# Mutations in a minibinder against a MarR family regulator

The target was a MarR family winged helix-turn-helix transcriptional regulator: MESNKDSSESIPGRTRTPATDAAQVVDDLVRVEVRLYSAIDARLRAAHGSGLGRFEQLRVVGDVPDCRVSDLVRVLAITVGAASKGVDRQVRDGLVRRTVNPADRRSSFLALTPEGRRLLDGMRPTYAAAGGELLDGAGLRERDLAAVADALAALRTHLEATASVRGHT

The starting binder had 64 residues: SKDEANKLAELLVGKSFEQVLEDADGDADKAVEAAKKAEDASDDDDDNVPFRLKFLQSLIYLYA

The largely helical site on the target combined nonpolar patches (Val30, Val34 and Tyr37; Leu76, Ile78 and Ala82) with a basic region (Arg54, Lys85, Arg89 and Arg92). The binder engaged it through helix 4, the preceding acidic loop and part of helix 1. All structures and outcomes described here were computed predictions, not measurements. Each mutant was built on and compared with the reference, the best design up to that point.

## Ser42Gln, Asp44Glu and Asn48Tyr

Binder Ser42 and Asp44 grazed target Lys85 and Arg89, respectively, while Asn48 in helix 4 hydrogen-bonded to target Tyr37, Asp41 and the Gly53 backbone. Together, the mutations greatly decreased predicted affinity. No reliable pose emerged. Losing the asparagine's hydrogen bonds was a plausible cause, though untested alone.

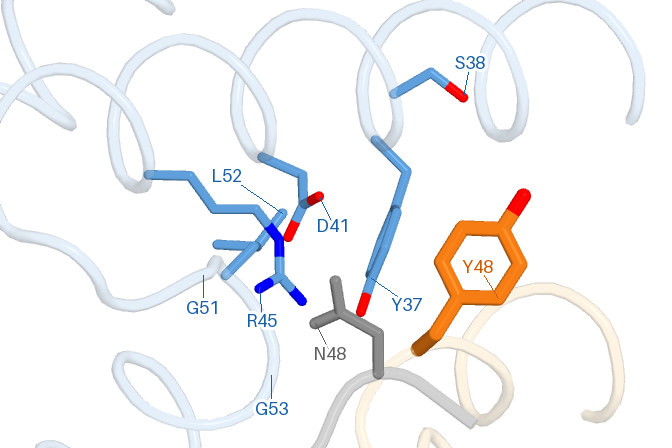
Asn48Tyr near target Tyr37, Asp41 and Gly53, with the old side chain gray, the new one orange and target residues blue. The close-ups each come from a single predicted structure, whose polar contacts are dashed; some don't hold up in repeat predictions, and the text doesn't count them.

## Asp44Val, Pro50Trp and Tyr63His

Binder Asp44 brushed target Arg89; in helix 4, Pro50 rested on target Ile78 and Ala82, and Tyr63 hydrogen-bonded to target Asp27. The mutant was predicted to be a far weaker binder than the reference. Its placement was uncertain. Tryptophan may have overfilled the proline's space, but the three effects were inseparable.

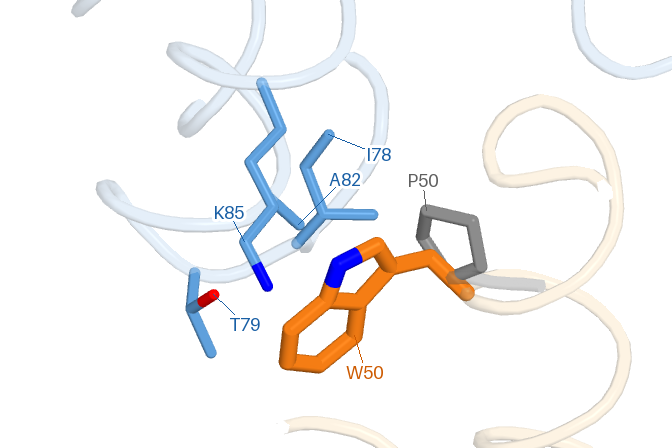
Pro50Trp beside target Ile78 and Ala82.

## Asp45Gln, Asp47Tyr and Asn48Val

In the binder loop, Asp45 formed salt bridges with target Arg89 and Arg92, while Asp47 paired with target Arg54 and Arg89 and hydrogen-bonded to Gln57 and Gln90. Binder Asn48 held target Tyr37, Asp41 and Gly53. Much weaker binding was expected of this mutant. It could not be positioned confidently, perhaps because so much of the polar network was removed.

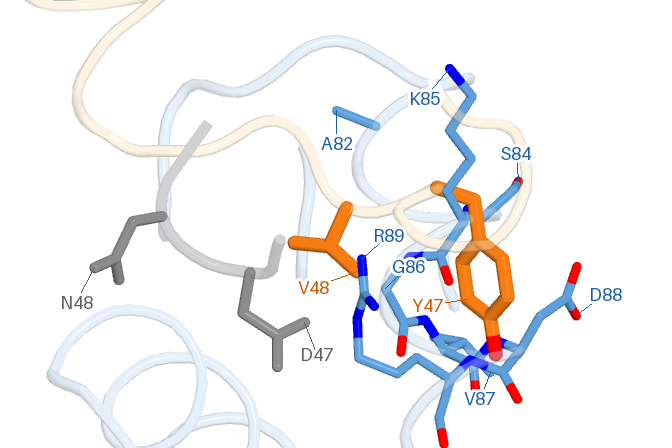
Asp47Tyr and Asn48Val, superimposed on the earlier pose, near target Lys85, Gly86 and Arg89.

## Asp45Tyr

Binder Asp45, the partner of target Arg89 and Arg92, was next mutated alone. The mutant was modelled as associating less readily than the reference. Its contacts were unresolved, but a neutral ring could not have preserved the salt bridges.

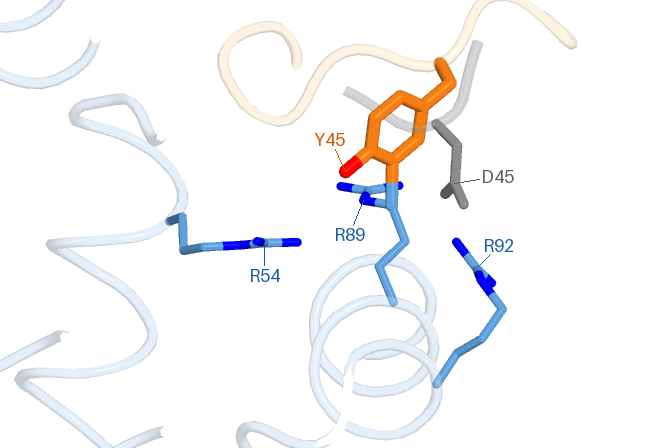
Asp45Tyr with target Arg54, Arg89 and Arg92.

## Asp46Pro

Asp46, also in the binder loop, made only marginal contact with target Arg89. The change to proline sharply lowered predicted affinity. No dependable complex was obtained. So slight a contact did not explain the loss; altered loop shape or charge might.

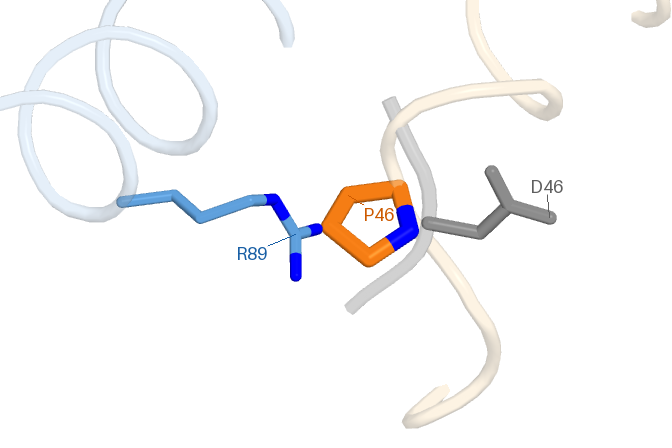
Asp46Pro, superimposed on the earlier pose, near target Arg89.

## Glu4Asp

In binder helix 1, Glu4 lay against target Val34 and formed a salt bridge with target Arg35. Set against the reference, the mutant was a stronger predicted binder, and it became the new reference. Aspartate kept both interactions, so the contacts did not explain the gain, although a shorter chain may lose less freedom on binding.

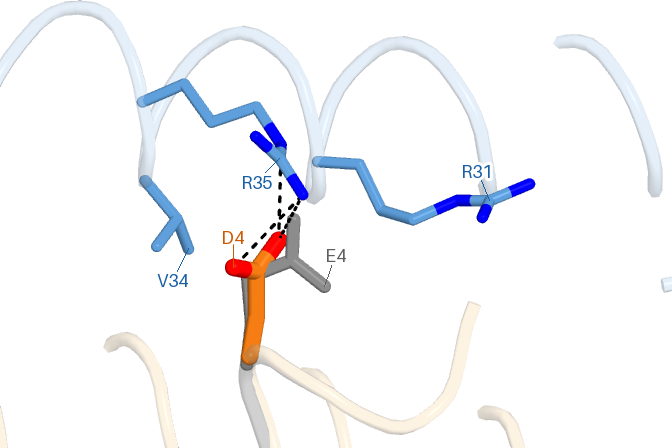
Glu4Asp with target Arg31, Val34 and Arg35.

## Phe51Tyr

Phe51 in binder helix 4 nestled among target Tyr37, Gly53, Glu56, Leu76 and Ile78. The tyrosine mutant was expected to bind far more weakly. No trustworthy pose was found, suggesting that this pocket lacked room or a hydrogen-bond partner for the added hydroxyl.

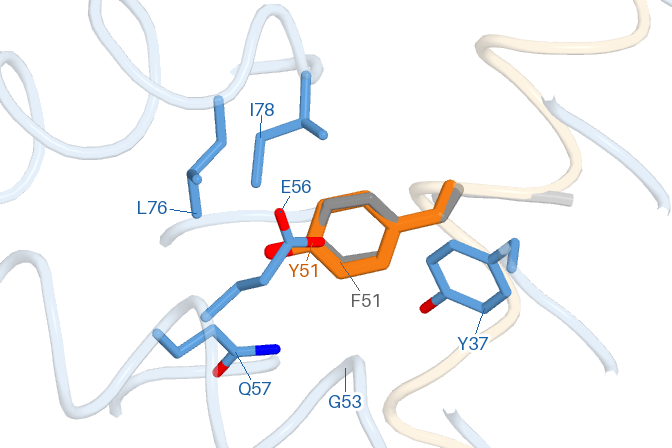
Phe51Tyr among target Tyr37, Glu56, Leu76 and Ile78.

## Phe55Gln

A helical turn further on, binder Phe55 contacted target Glu33, Val34 and Tyr37. The mutant was predicted to associate more readily, and was carried forward. Gln55 gave up Tyr37 but stayed against Glu33 and Val34 and hydrogen-bonded to Glu33, while binder Leu8 gained contact with target Val34. An amide probably suited the neighbouring carboxylate better than a nonpolar ring did.

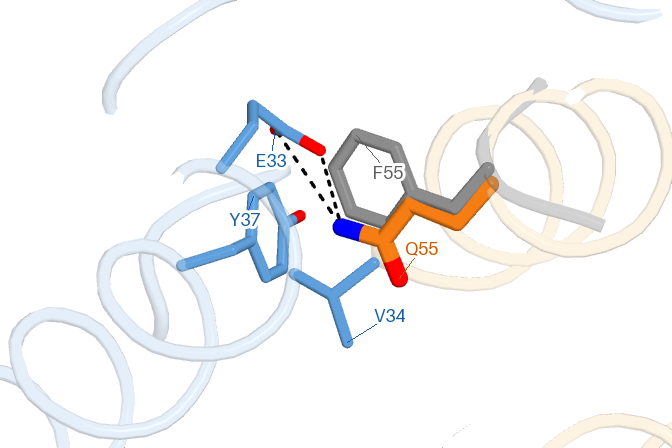
Phe55Gln with target Glu33, Val34 and Tyr37.

## Glu10Gln, Lys36Gln and Asp44Ser

Binder Glu10 (helix 1) and Lys36 (helix 3) had no persistent target contacts. Binder Asp44 by now formed a salt bridge with target Lys85 and a backbone hydrogen bond to target Arg89. The mutations increased predicted affinity, and all three entered the reference. Gln10 remained uninvolved, Gln36 grazed target Thr79, and Ser44 only brushed target Arg89. These contacts did not account for the gain, and no single mutation could be credited.

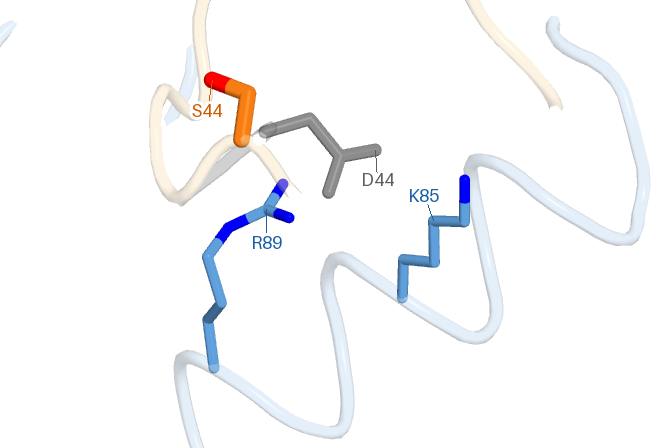
Asp44Ser near target Lys85 and Arg89.

## Ser42Thr, Pro50Ser and Phe51Ile

The backbone of binder Ser42 hydrogen-bonded to target Lys85, while binder Pro50 covered target Ile78 and Ala82 and Phe51 filled its pocket. This mutant was computed to be a much weaker binder. Thr42 scarcely reached Lys85, Ser50 kept only Ile78, and Ile51 kept only target Tyr37. Binder Asp47 now bonded to target Gln57 through its backbone instead. Diminished nonpolar packing probably contributed.

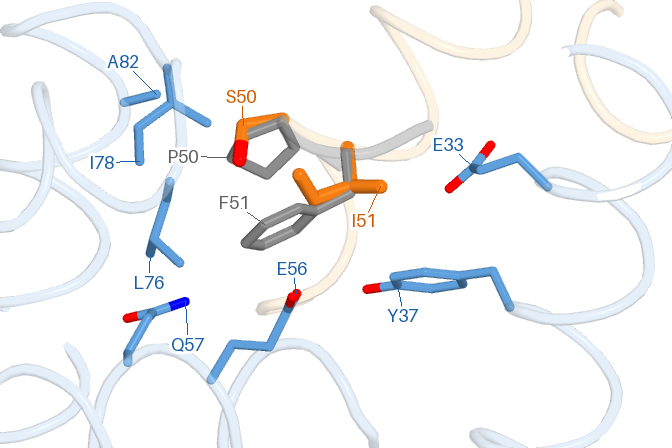
Phe51Ile and Pro50Ser with target Tyr37, Leu76, Ile78 and Ala82.

## Asp45Lys

Binder Asp45 leaned on target Arg89 and paired with target Arg92. The lysine mutant was expected to show weaker binding than the reference. Lys45 made a backbone hydrogen bond to Arg89, but the salt bridge was gone. Like the tyrosine mutant, this pointed to a preference for negative charge here.

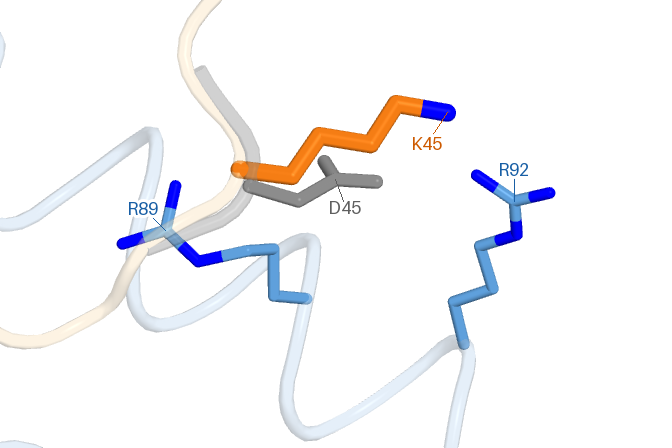
Asp45Lys with target Arg89 and Arg92.

## Ser1Gln, Gln55Tyr and Tyr63Asp

Binder Tyr63 and the Ser1 backbone hydrogen-bonded to target Arg31, and binder Gln55 to target Glu33. The mutant was modelled as associating far less readily. Its binding mode was undetermined. Restoring a ring at position 55 may have undone the glutamine's benefit, although the other mutations could also have mattered.

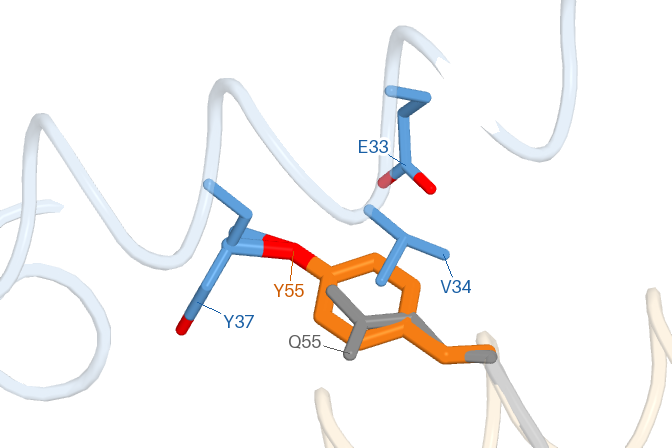
Gln55Tyr with target Glu33, Val34 and Tyr37.

## Ser42Asp

Ser42 in the binder loop held target Lys85 through its backbone. The mutation left predicted affinity essentially unaltered and was not retained. Asp42 made the same hydrogen bond and added no salt bridge, which probably explained the parity.

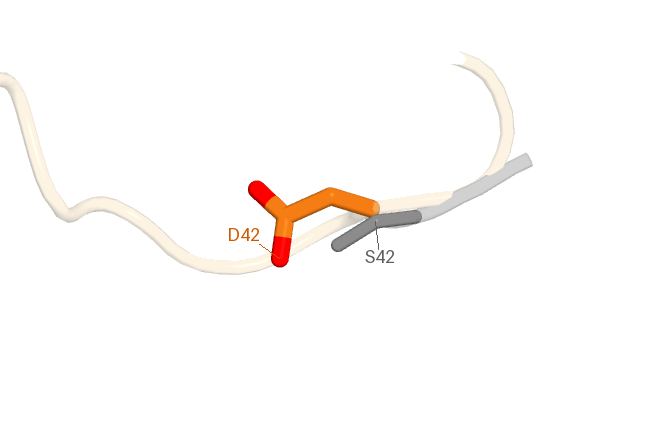
Ser42Asp, with no target residue near enough to be drawn.

## Phe51Arg

Binder Phe51 sat against target Tyr37, Gly53, Glu56 and Leu76. The arginine mutant was a weaker predicted binder than the reference. Arg51 kept Tyr37 and formed a salt bridge with Glu56, and binder Lys54 gained a hydrogen bond to the target Ala77 backbone. These additions apparently did not repay the lost packing on Gly53 and Leu76.

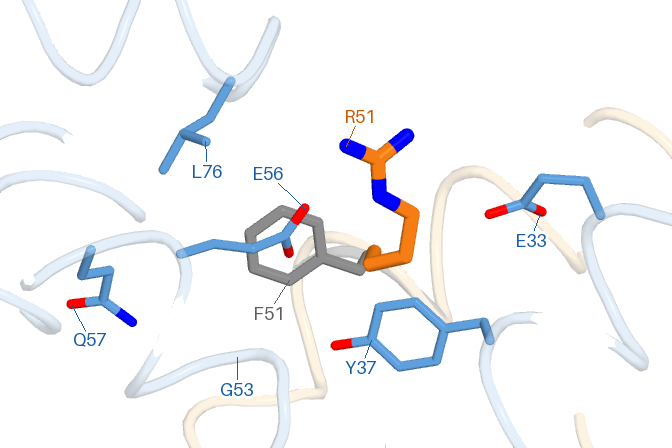
Phe51Arg among target Tyr37, Gly53, Glu56 and Leu76.

## Asp46Ile

Binder Asp46 still only skimmed target Arg89. Far weaker binding was expected with isoleucine. No convincing pose resulted. Since proline fared similarly, aspartate may have supported the loop's conformation or charge in ways that its contacts did not reveal.

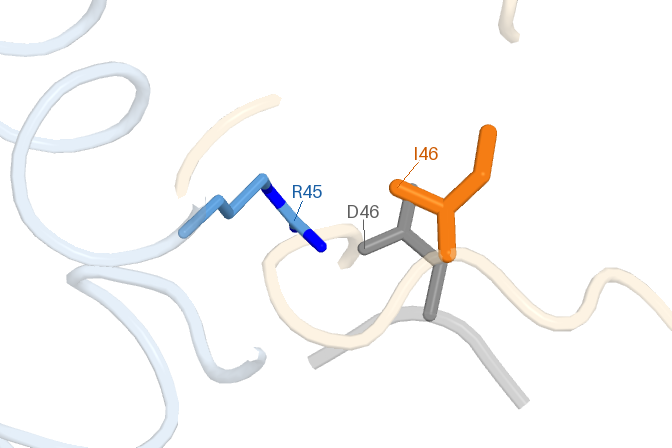
Asp46Ile near target Arg45.

## Ser1Gln, Asp4Glu and Pro50Tyr

Binder Ser1 bonded to target Arg31, Asp4 engaged target Val34 and Arg35, and Pro50 lay on target Ile78 and Ala82. The mutant was predicted to associate much less readily. Gln1 made no lasting contact, Glu4 traded the Arg35 salt bridge for a hydrogen bond to target Ser38, and Tyr50 kept only Ala82. Binder Asp47 also lost target Gly53 and Gln57. The bulky tyrosine may have displaced the loop, but its effect was not isolated.

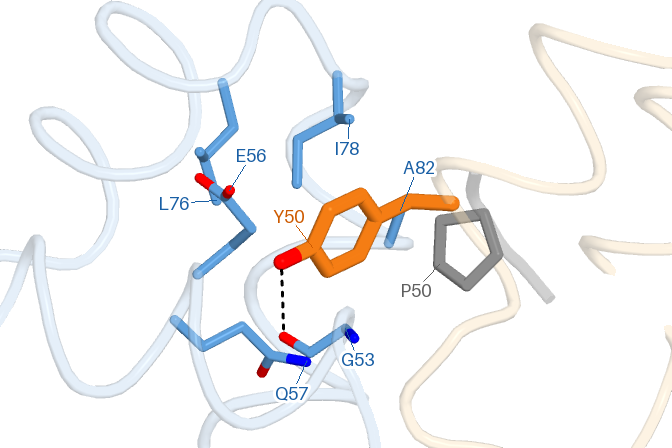
Pro50Tyr with target Gln57, Ile78 and Ala82.

## The final design and the target's preferences

The best design carried Glu4Asp, Glu10Gln, Lys36Gln, Asp44Ser and Phe55Gln, and was predicted to bind far more strongly than the starting binder: SKDDANKLAQLLVGKSFEQVLEDADGDADKAVEAAQKAEDASDSDDDNVPFRLKQLQSLIYLYA

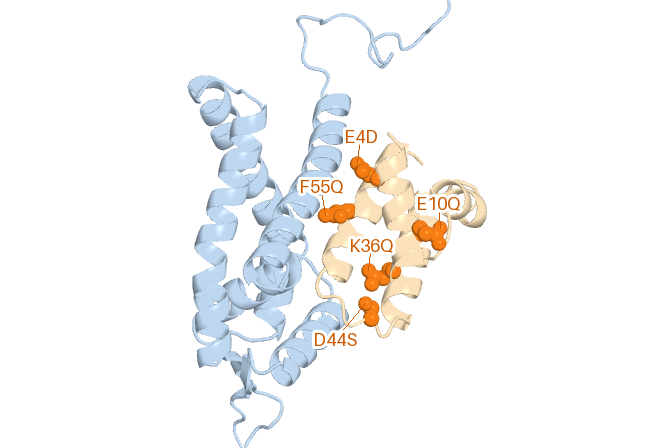
The final complex, with the target pale blue, the binder pale orange and side chains that differ from the start as orange spheres.

The predictions favored an acidic binder loop facing the target's arginines, with Asp45 near target Arg92, Asp47 pairing with target Arg54 and Arg89, and Asp46 preserved despite its sparse contacts. In helix 4, they favored hydrogen-bonding Asn48, compact Pro50 and the nonpolar ring of Phe51, although positions 47, 48 and 50 were changed only in combinations. Around target Val34, they preferred a short acid at binder position 4, facing target Arg35, and an amide at position 55, facing target Glu33. They disfavored removing the acid at binder position 45 or 46, adding a hydroxyl or positive charge at 51 and, less certainly, placing a large aromatic side chain at 50.